The target, a putative trafficking protein particle complex subunit 2-like protein from Plasmodium ovale (possibly one domain of it): MSIMSICYLGEDDEILFFHSREENDEIASRFATYSTLNNIKKLMETNNKKGSEKRHDPYLGYVGINLSLFSSYKNYAYVIKIINFKIILTVDDSKNKYTDDILKSIFIKLHRIYADTVCNPFYEEHLGNESFLKKIKKVIETS

The starting binder, a nanobody: DVQLQASGGGSVQAGGSLRLSCVASQNILSVAIMGWYRQVPGSQRERVALIYRDNTDYAGSVEGRFTISRDNAKNSIYLQMNNLKPEDSAVYYCRADLRKAYWGQGTQVTVSS

Predicted complex (target, then binder):
Amino acid sequence: MSIMSICYLGEDDEILFFHSREENDEIASRFATYSTLNNIKKLMETNNKKGSEKRHDPYLGYVGINLSLFSSYKNYAYVIKIINFKIILTVDDSKNKYTDDILKSIFIKLHRIYADTVCNPFYEEHLGNESFLKKIKKVIETS
Amino acid sequence: DVQLQASGGGSVQAGGSLRLSCVASQNILSVAIMGWYRQVPGSQRERVALIYRDNTDYAGSVEGRFTISRDNAKNSIYLQMNNLKPEDSAVYYCRADLRKAYWGQGTQVTVSS
């Protein structure tokens, strides 16, 4: 039971950072992430039709499963619409442990790590340095 | 570095078909995510179709009309575009995603009503 992958996506849906628990699945997990972007787009369009309900809540929630992996891994998304910034979590929720409140807490930690990194005056315009990866792994470990 | 050469663009009437081709300079199709993207001036680049091993994925706007395929022997991917609409007009780019992204030069598709 765990977070299987974390993906940060920038303004043009480019992958800013990707980490997968299973090293040999990294390209397959990125393909699944790209496929999930279609689901995110559809869900965001549906929410726009509903108006401004929770208009500043970046937690989008469940956005589909990865049918191409060994198990039914669930994808969850967090979106800052103004800058088109996205975080996608892929989780193994076989024991139904991850509630919306738990996932929101995880996304807030991940967003804070990103914000602290990019707002640091010594930021080198790359995610994925050792410090950033260590913080991401700590979130995975304590979740 | 990987070089990608896209071709096959052109002008067609609405309802017509075109087939785009992209040739890779290296034998990467079996291990890379290959795909087609399109861009209208002033807009962000849109993902159109992806292929990875035996799996494909399509943007909702083209699903059922476009088909991505590959030929490993020719180091090529293709995009068969059927029932073209004026909103499909764009510059189409092929992309290879491996350790980093490699982009081809664009090929213009113009669909007149």

Numbering runs sequentially along each chain rather than by an antibody scheme. All structures and binding effects here were predicted by a model, and experiments might show otherwise.

The site on the target combined a helical face (I27, A28, R30, F31, Y34, S35, L37 and N38) with a loop from E11 to I15. The binder's I33, L50 and Y52 together covered target I27, A28, F31 and Y34. In CDR3, R95 and D97 hydrogen-bonded to target Y34, and D97 formed a salt bridge with target R30. In CDR2, D57 hydrogen-bonded to target N38. This design was the first running best.

## Mutant 1

Y52F+L98G was predicted to be harmful. Binder Y52 had rested against target I27, A28 and F31, while the backbone of L98 had hydrogen-bonded to target R30. The mutant could not be placed reliably, so its contacts were unknown. Glycine may have loosened CDR3, but neither swap was tested alone.

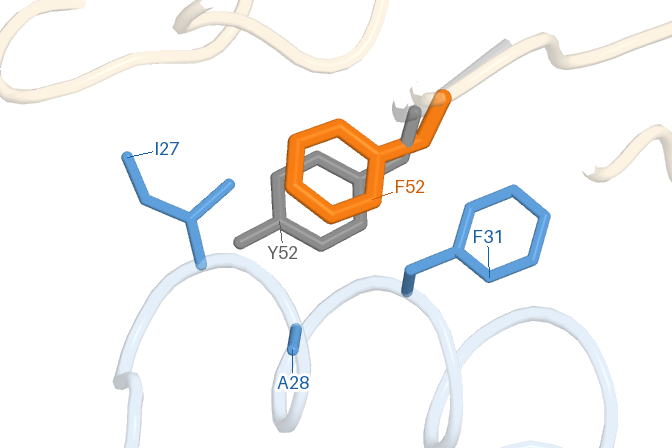
Y52F beside target I27, A28 and F31, with the old side chain gray, the new one orange and target residues blue. Each close-up shows one of several predicted models, with close polar atoms joined by dashes; the text goes by what most predictions agree on, which may be fewer bonds.

## Mutant 2

For L50Y+Y52E, the predicted effect was strongly negative, and no dependable binding mode emerged. Both original side chains had touched target F31. Tyrosine may have crowded the space that L50 filled, and glutamate would have brought a charge onto a nonpolar surface.

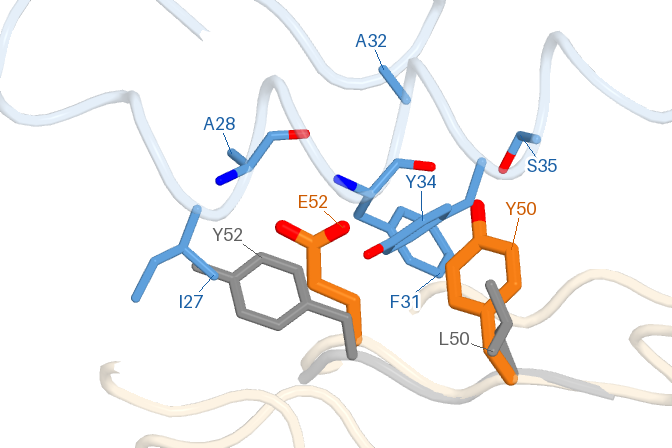
L50Y+Y52E laid onto the earlier pose, near target I27, F31 and Y34.

## Mutant 3

L50I+D97Y was predicted to be very harmful, leaving the starting design as the running best. The mutant's placement was uncertain, but tyrosine could not have kept the salt bridge from binder D97 to target R30. Isoleucine, which branches closer to the backbone than leucine, may also have fitted target F31 and Y34 poorly.

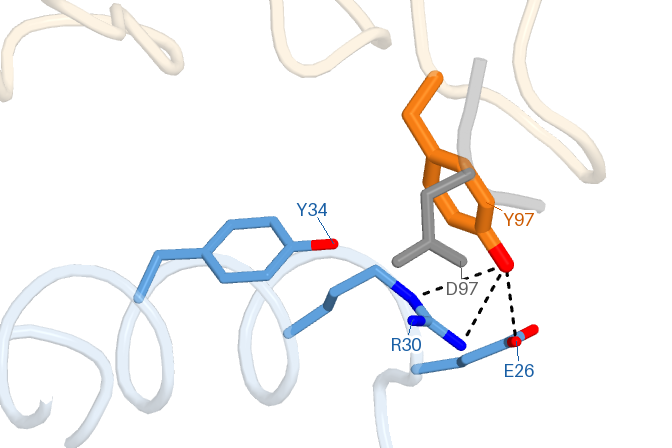
D97Y with target E26, R30 and Y34.

## Mutant 4

V31R+Y52F had a positive predicted effect, and both swaps entered the running best. Binder F52 kept the contacts with target I27, A28 and F31, suggesting that this nonpolar patch did not need the tyrosine hydroxyl. Binder R31, like the valine before it, only grazed target I27. Elsewhere, binder R99 gained a salt bridge with target E26, while L98 lost its backbone bond to target R30. The contacts at the swapped positions did not explain the gain.

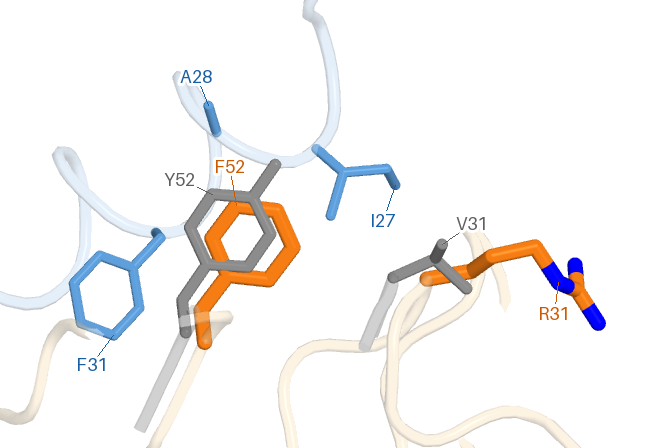
V31R+Y52F with target I27, A28 and F31.

## Mutant 5

The predicted effect of F52Y+D57Y was negative. Locally, the interface looked richer: binder Y52 added a hydrogen bond to target D25, and Y57 spread across target F31, Y34, S35 and N38, keeping the bond to N38 but not to S35. However, binder R47 lost its hydrogen bonds to target Y34 and N38, and R99 lost its salt bridge. Those losses may have outweighed the additions.

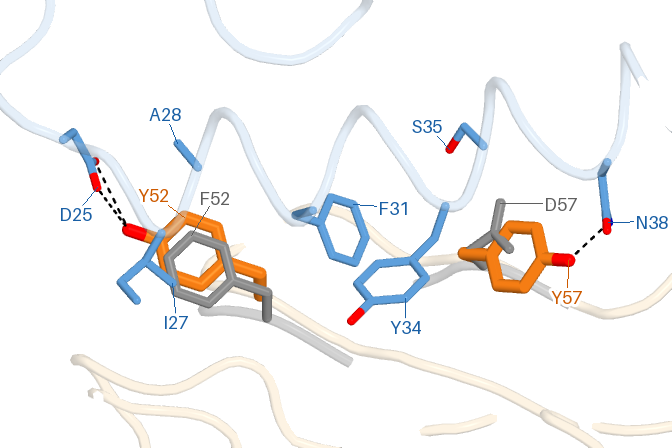
F52Y+D57Y with target residues including D25, F31, Y34 and N38.

## Mutant 6

R53S+D57T was predicted to be very harmful. In the running best, binder R53 had paired with target D25, and D57 had hydrogen-bonded to target S35 and N38. The mutant gave no trustworthy pose. Serine could not have replaced the salt bridge, a plausible cost, though threonine may have contributed too.

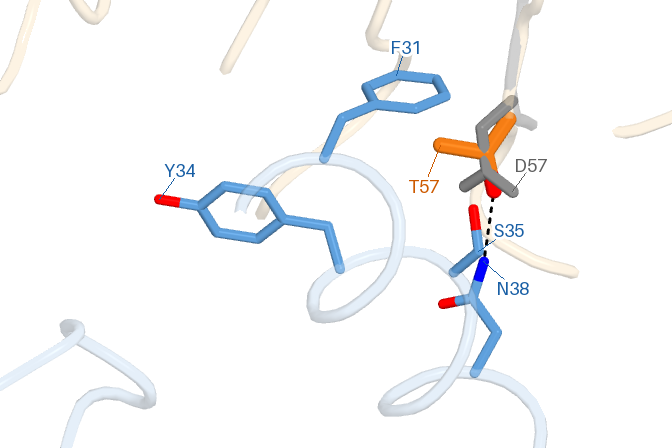
D57T with target F31, Y34, S35 and N38.

## Mutant 7

With L50I+R95I, the predicted effect was strongly negative, and the binding mode was unresolved. Both original residues had engaged target Y34, L50 through packing and R95 through a hydrogen bond. An isoleucine side chain cannot make that bond, so the pair probably disturbed the hold on this ring.

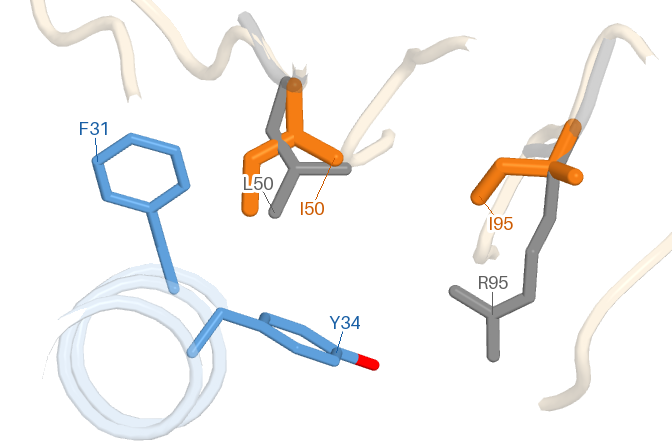
L50I+R95I laid onto the earlier pose, beside target F31 and Y34.

## Mutant 8

Y58D+D97Y was predicted to be very harmful, and the complex could not be modelled with confidence. Binder Y58 had only brushed target N38, whereas D97 had bonded to target R30 and Y34. A second large drop involving D97Y suggested that the acid mattered, although another swap accompanied it each time.

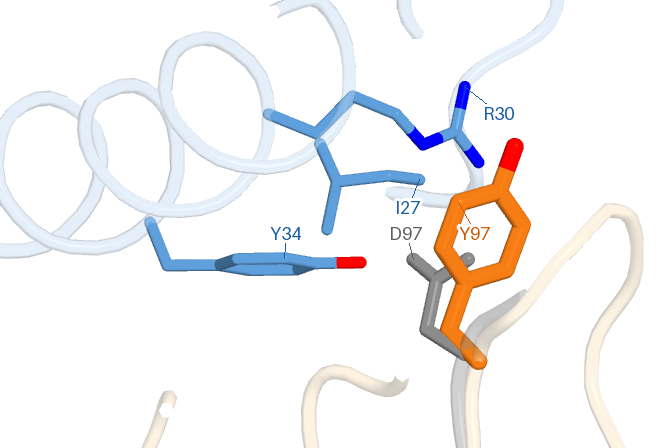
D97Y laid onto the earlier pose, near target I27, R30 and Y34.

## Mutant 9

D97E+A101Y was predicted to be helpful, and both swaps were carried forward. Binder E97 preserved the salt bridge to target R30 and the hydrogen bond to Y34, and its longer side chain also lay against that ring. Binder A101 had made no lasting contact, but tyrosine reached target E14 and hydrogen-bonded to R30 and the backbone of I15. Binder I33 lost contact with target Y34, and D57 lost its bond to target S35. The extra reach of either new side chain could have accounted for the gain.

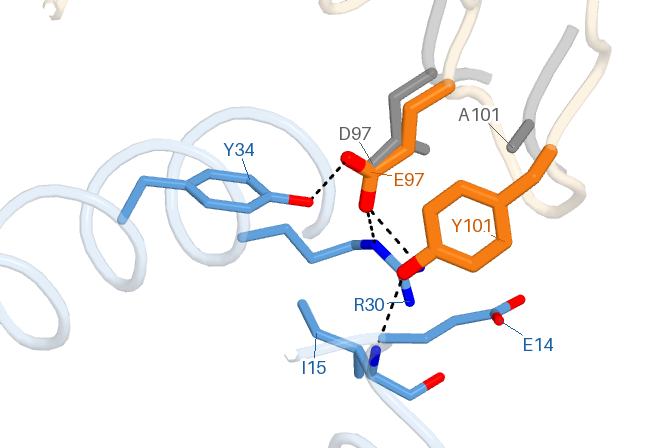
D97E+A101Y with target E14, I15, R30 and Y34.

## Mutant 10

I33W+F52R had a strongly negative predicted effect. Binder I33 and F52 had both covered target I27 and F31, and their replacements yielded no reliable placement. Tryptophan may have been too bulky, while arginine would have put a charge where a nonpolar ring had sat.

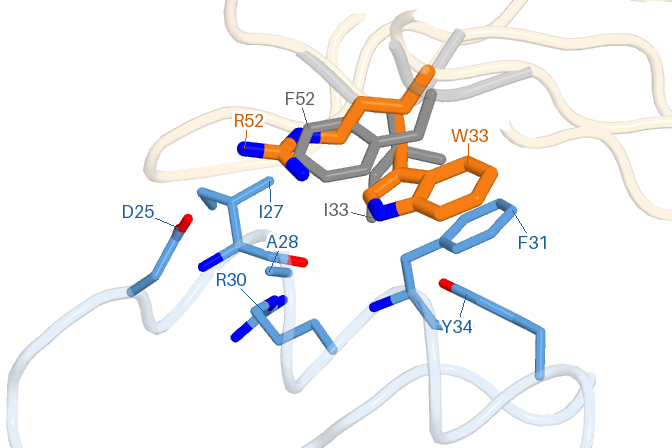
I33W+F52R laid onto the earlier pose, near target I27, A28, R30 and F31.

## Mutant 11

L50P+R95S was predicted to be very harmful. Binder P50 still touched target F31 but no longer Y34, and S95 made no steady contact. Binder Y101 also lost its hold on the target loop. Gains elsewhere, including a salt bridge from binder E63 to target K42, apparently did not compensate. As in mutant 7, the result pointed to the contacts around target Y34, though proline may also have strained the binder's backbone.

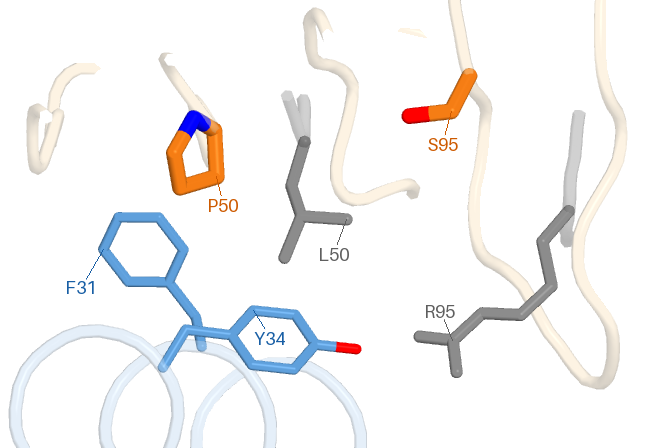
L50P+R95S with target F31 and Y34.

## Mutant 12

For F52I+R53W, the predicted effect was strongly negative. The swaps removed the ring facing target I27, A28 and F31, along with the charge paired with target D25. Without a dependable structure, poorer packing and the missing salt bridge both remained possible causes.

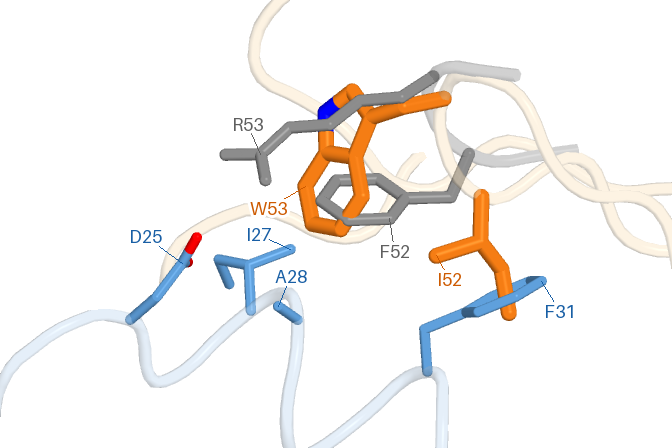
F52I+R53W laid onto the earlier pose, beside target D25, I27, A28 and F31.

## Mutant 13

F52Y+Y101I was predicted to be harmful. Binder Y52 covered the same target residues as phenylalanine, but I101 lost the contacts with target E14, I15 and R30. That loss seemed the likelier cause, and new hydrogen bonds elsewhere, to target D12, S35 and N38, did not rescue the mutant.

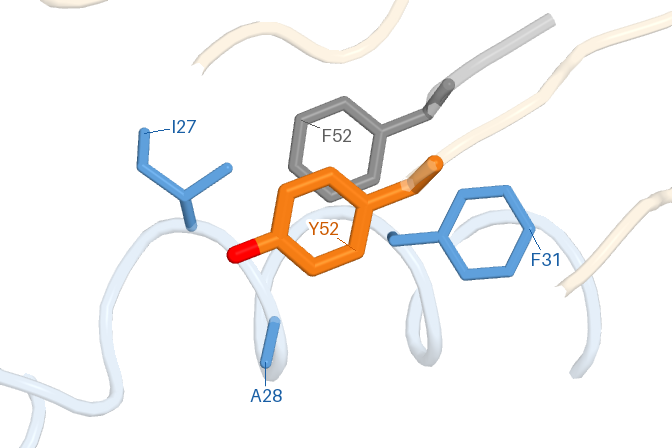
F52Y with target I27, A28 and F31.

## Mutant 14

F52L+R99K was predicted to be harmless, making about no difference, so the running best stayed as it was. Binder L52 still covered target I27, A28 and F31, suggesting that an aromatic ring was not essential there. Binder R99 had by now only skimmed target I27 and R30, and lysine made no steady contact. Binder L50 slipped off target F31 without evident cost.

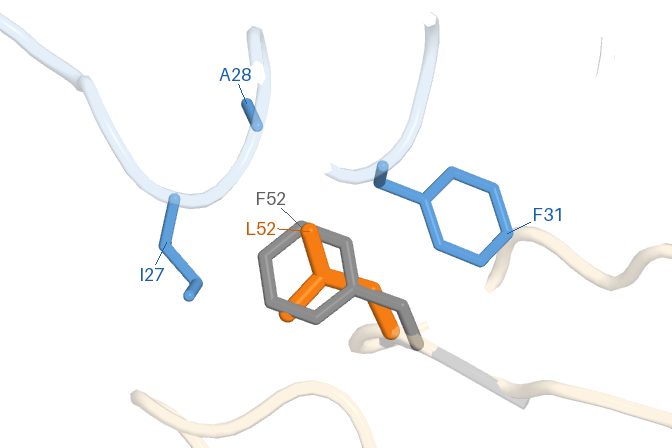
F52L with target I27, A28 and F31.

## Mutant 15

The predicted effect of D57Y+A59P was positive, and this mutant became the running best. Binder Y57 kept the hydrogen bond to target N38 and extended its packing from F31 to Y34, S35 and N38. P59 lightly touched target N38 and may have stiffened the binder's backbone. Binder R47 traded its bond to target N38 for a salt bridge with E14 and a bond to the D13 backbone, while L50 and Y101 lost packing against target F31 and E14, respectively. D57Y had made the same contacts in mutant 5, so its value probably depended on the surrounding swaps.

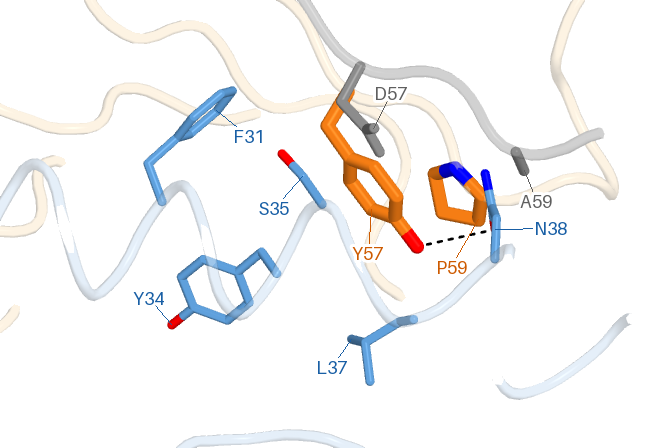
D57Y+A59P with target F31, Y34, S35, L37 and N38.

## Mutant 16

I33L+Y57S was predicted to be very harmful. Binder L33 no longer reached target I27. S57 hydrogen-bonded to target S35 and N38 but gave up packing against Y34 and N38, and binder R47 let go of the target loop. New polar contacts with target K42 seemed a poor substitute for these losses.

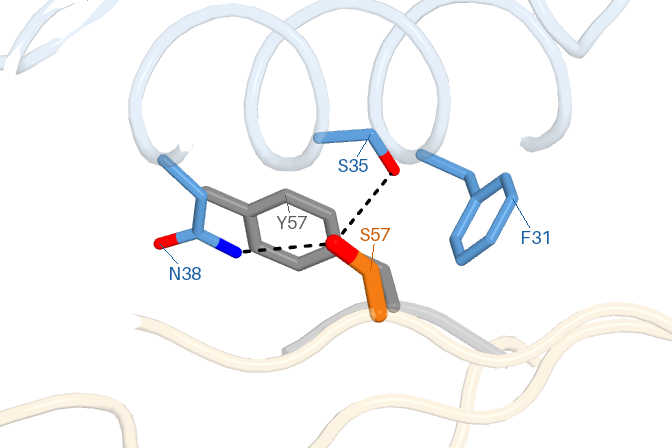
Y57S with target F31, S35 and N38, the old binder laid onto the new pose.

## The final design

The best design overall was mutant 15, carrying V31R+Y52F+D57Y+A59P+D97E+A101Y. Relative to the start, the predicted effect was strongly positive, and the interface was modelled with confidence.

Its sequence: DVQLQASGGGSVQAGGSLRLSCVASQNILSRAIMGWYRQVPGSQRERVALIFRDNTYYPGSVEGRFTISRDNAKNSIYLQMNNLKPEDSAVYYCRAELRKYYWGQGTQVTVSS

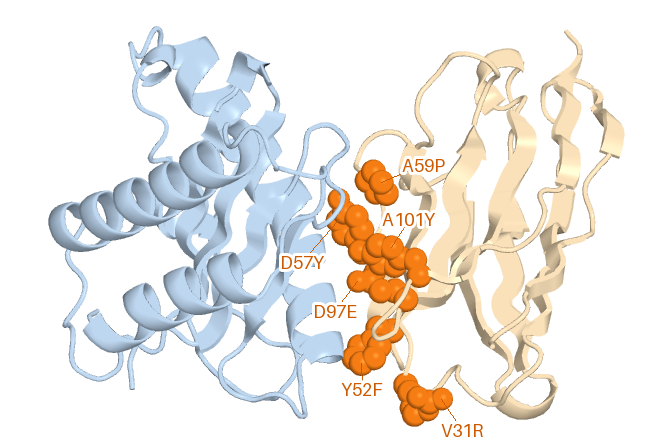
The final complex, with the target pale blue, the binder pale orange and side chains that differ from the start as orange spheres.

## What the target wanted

The predictions favored nonpolar cover for the target's helical face: isoleucine at binder position 33, leucine at 50, and phenylalanine or leucine at 52. Tyrosine at 57, accompanied by proline at 59, widened that cover while still bonding to target N38.

They also favored specific polar partners: an acid at binder position 97 for target R30 and Y34, arginine at 95 for target Y34 and E14, and tyrosine at 101 for target R30. Binder R47, never swapped, linked the target's loop and helix.

Because the swaps came in pairs, each preference remained an inference. With that caution, the predictions argued against a charge at binder position 52, bulky rings at 33, 50 or 97, isoleucine or proline at 50, and removing the arginines at 53 or 95. They favored keeping target I27, R30, F31 and Y34 engaged over trading those contacts for polar bonds at the edge of the site.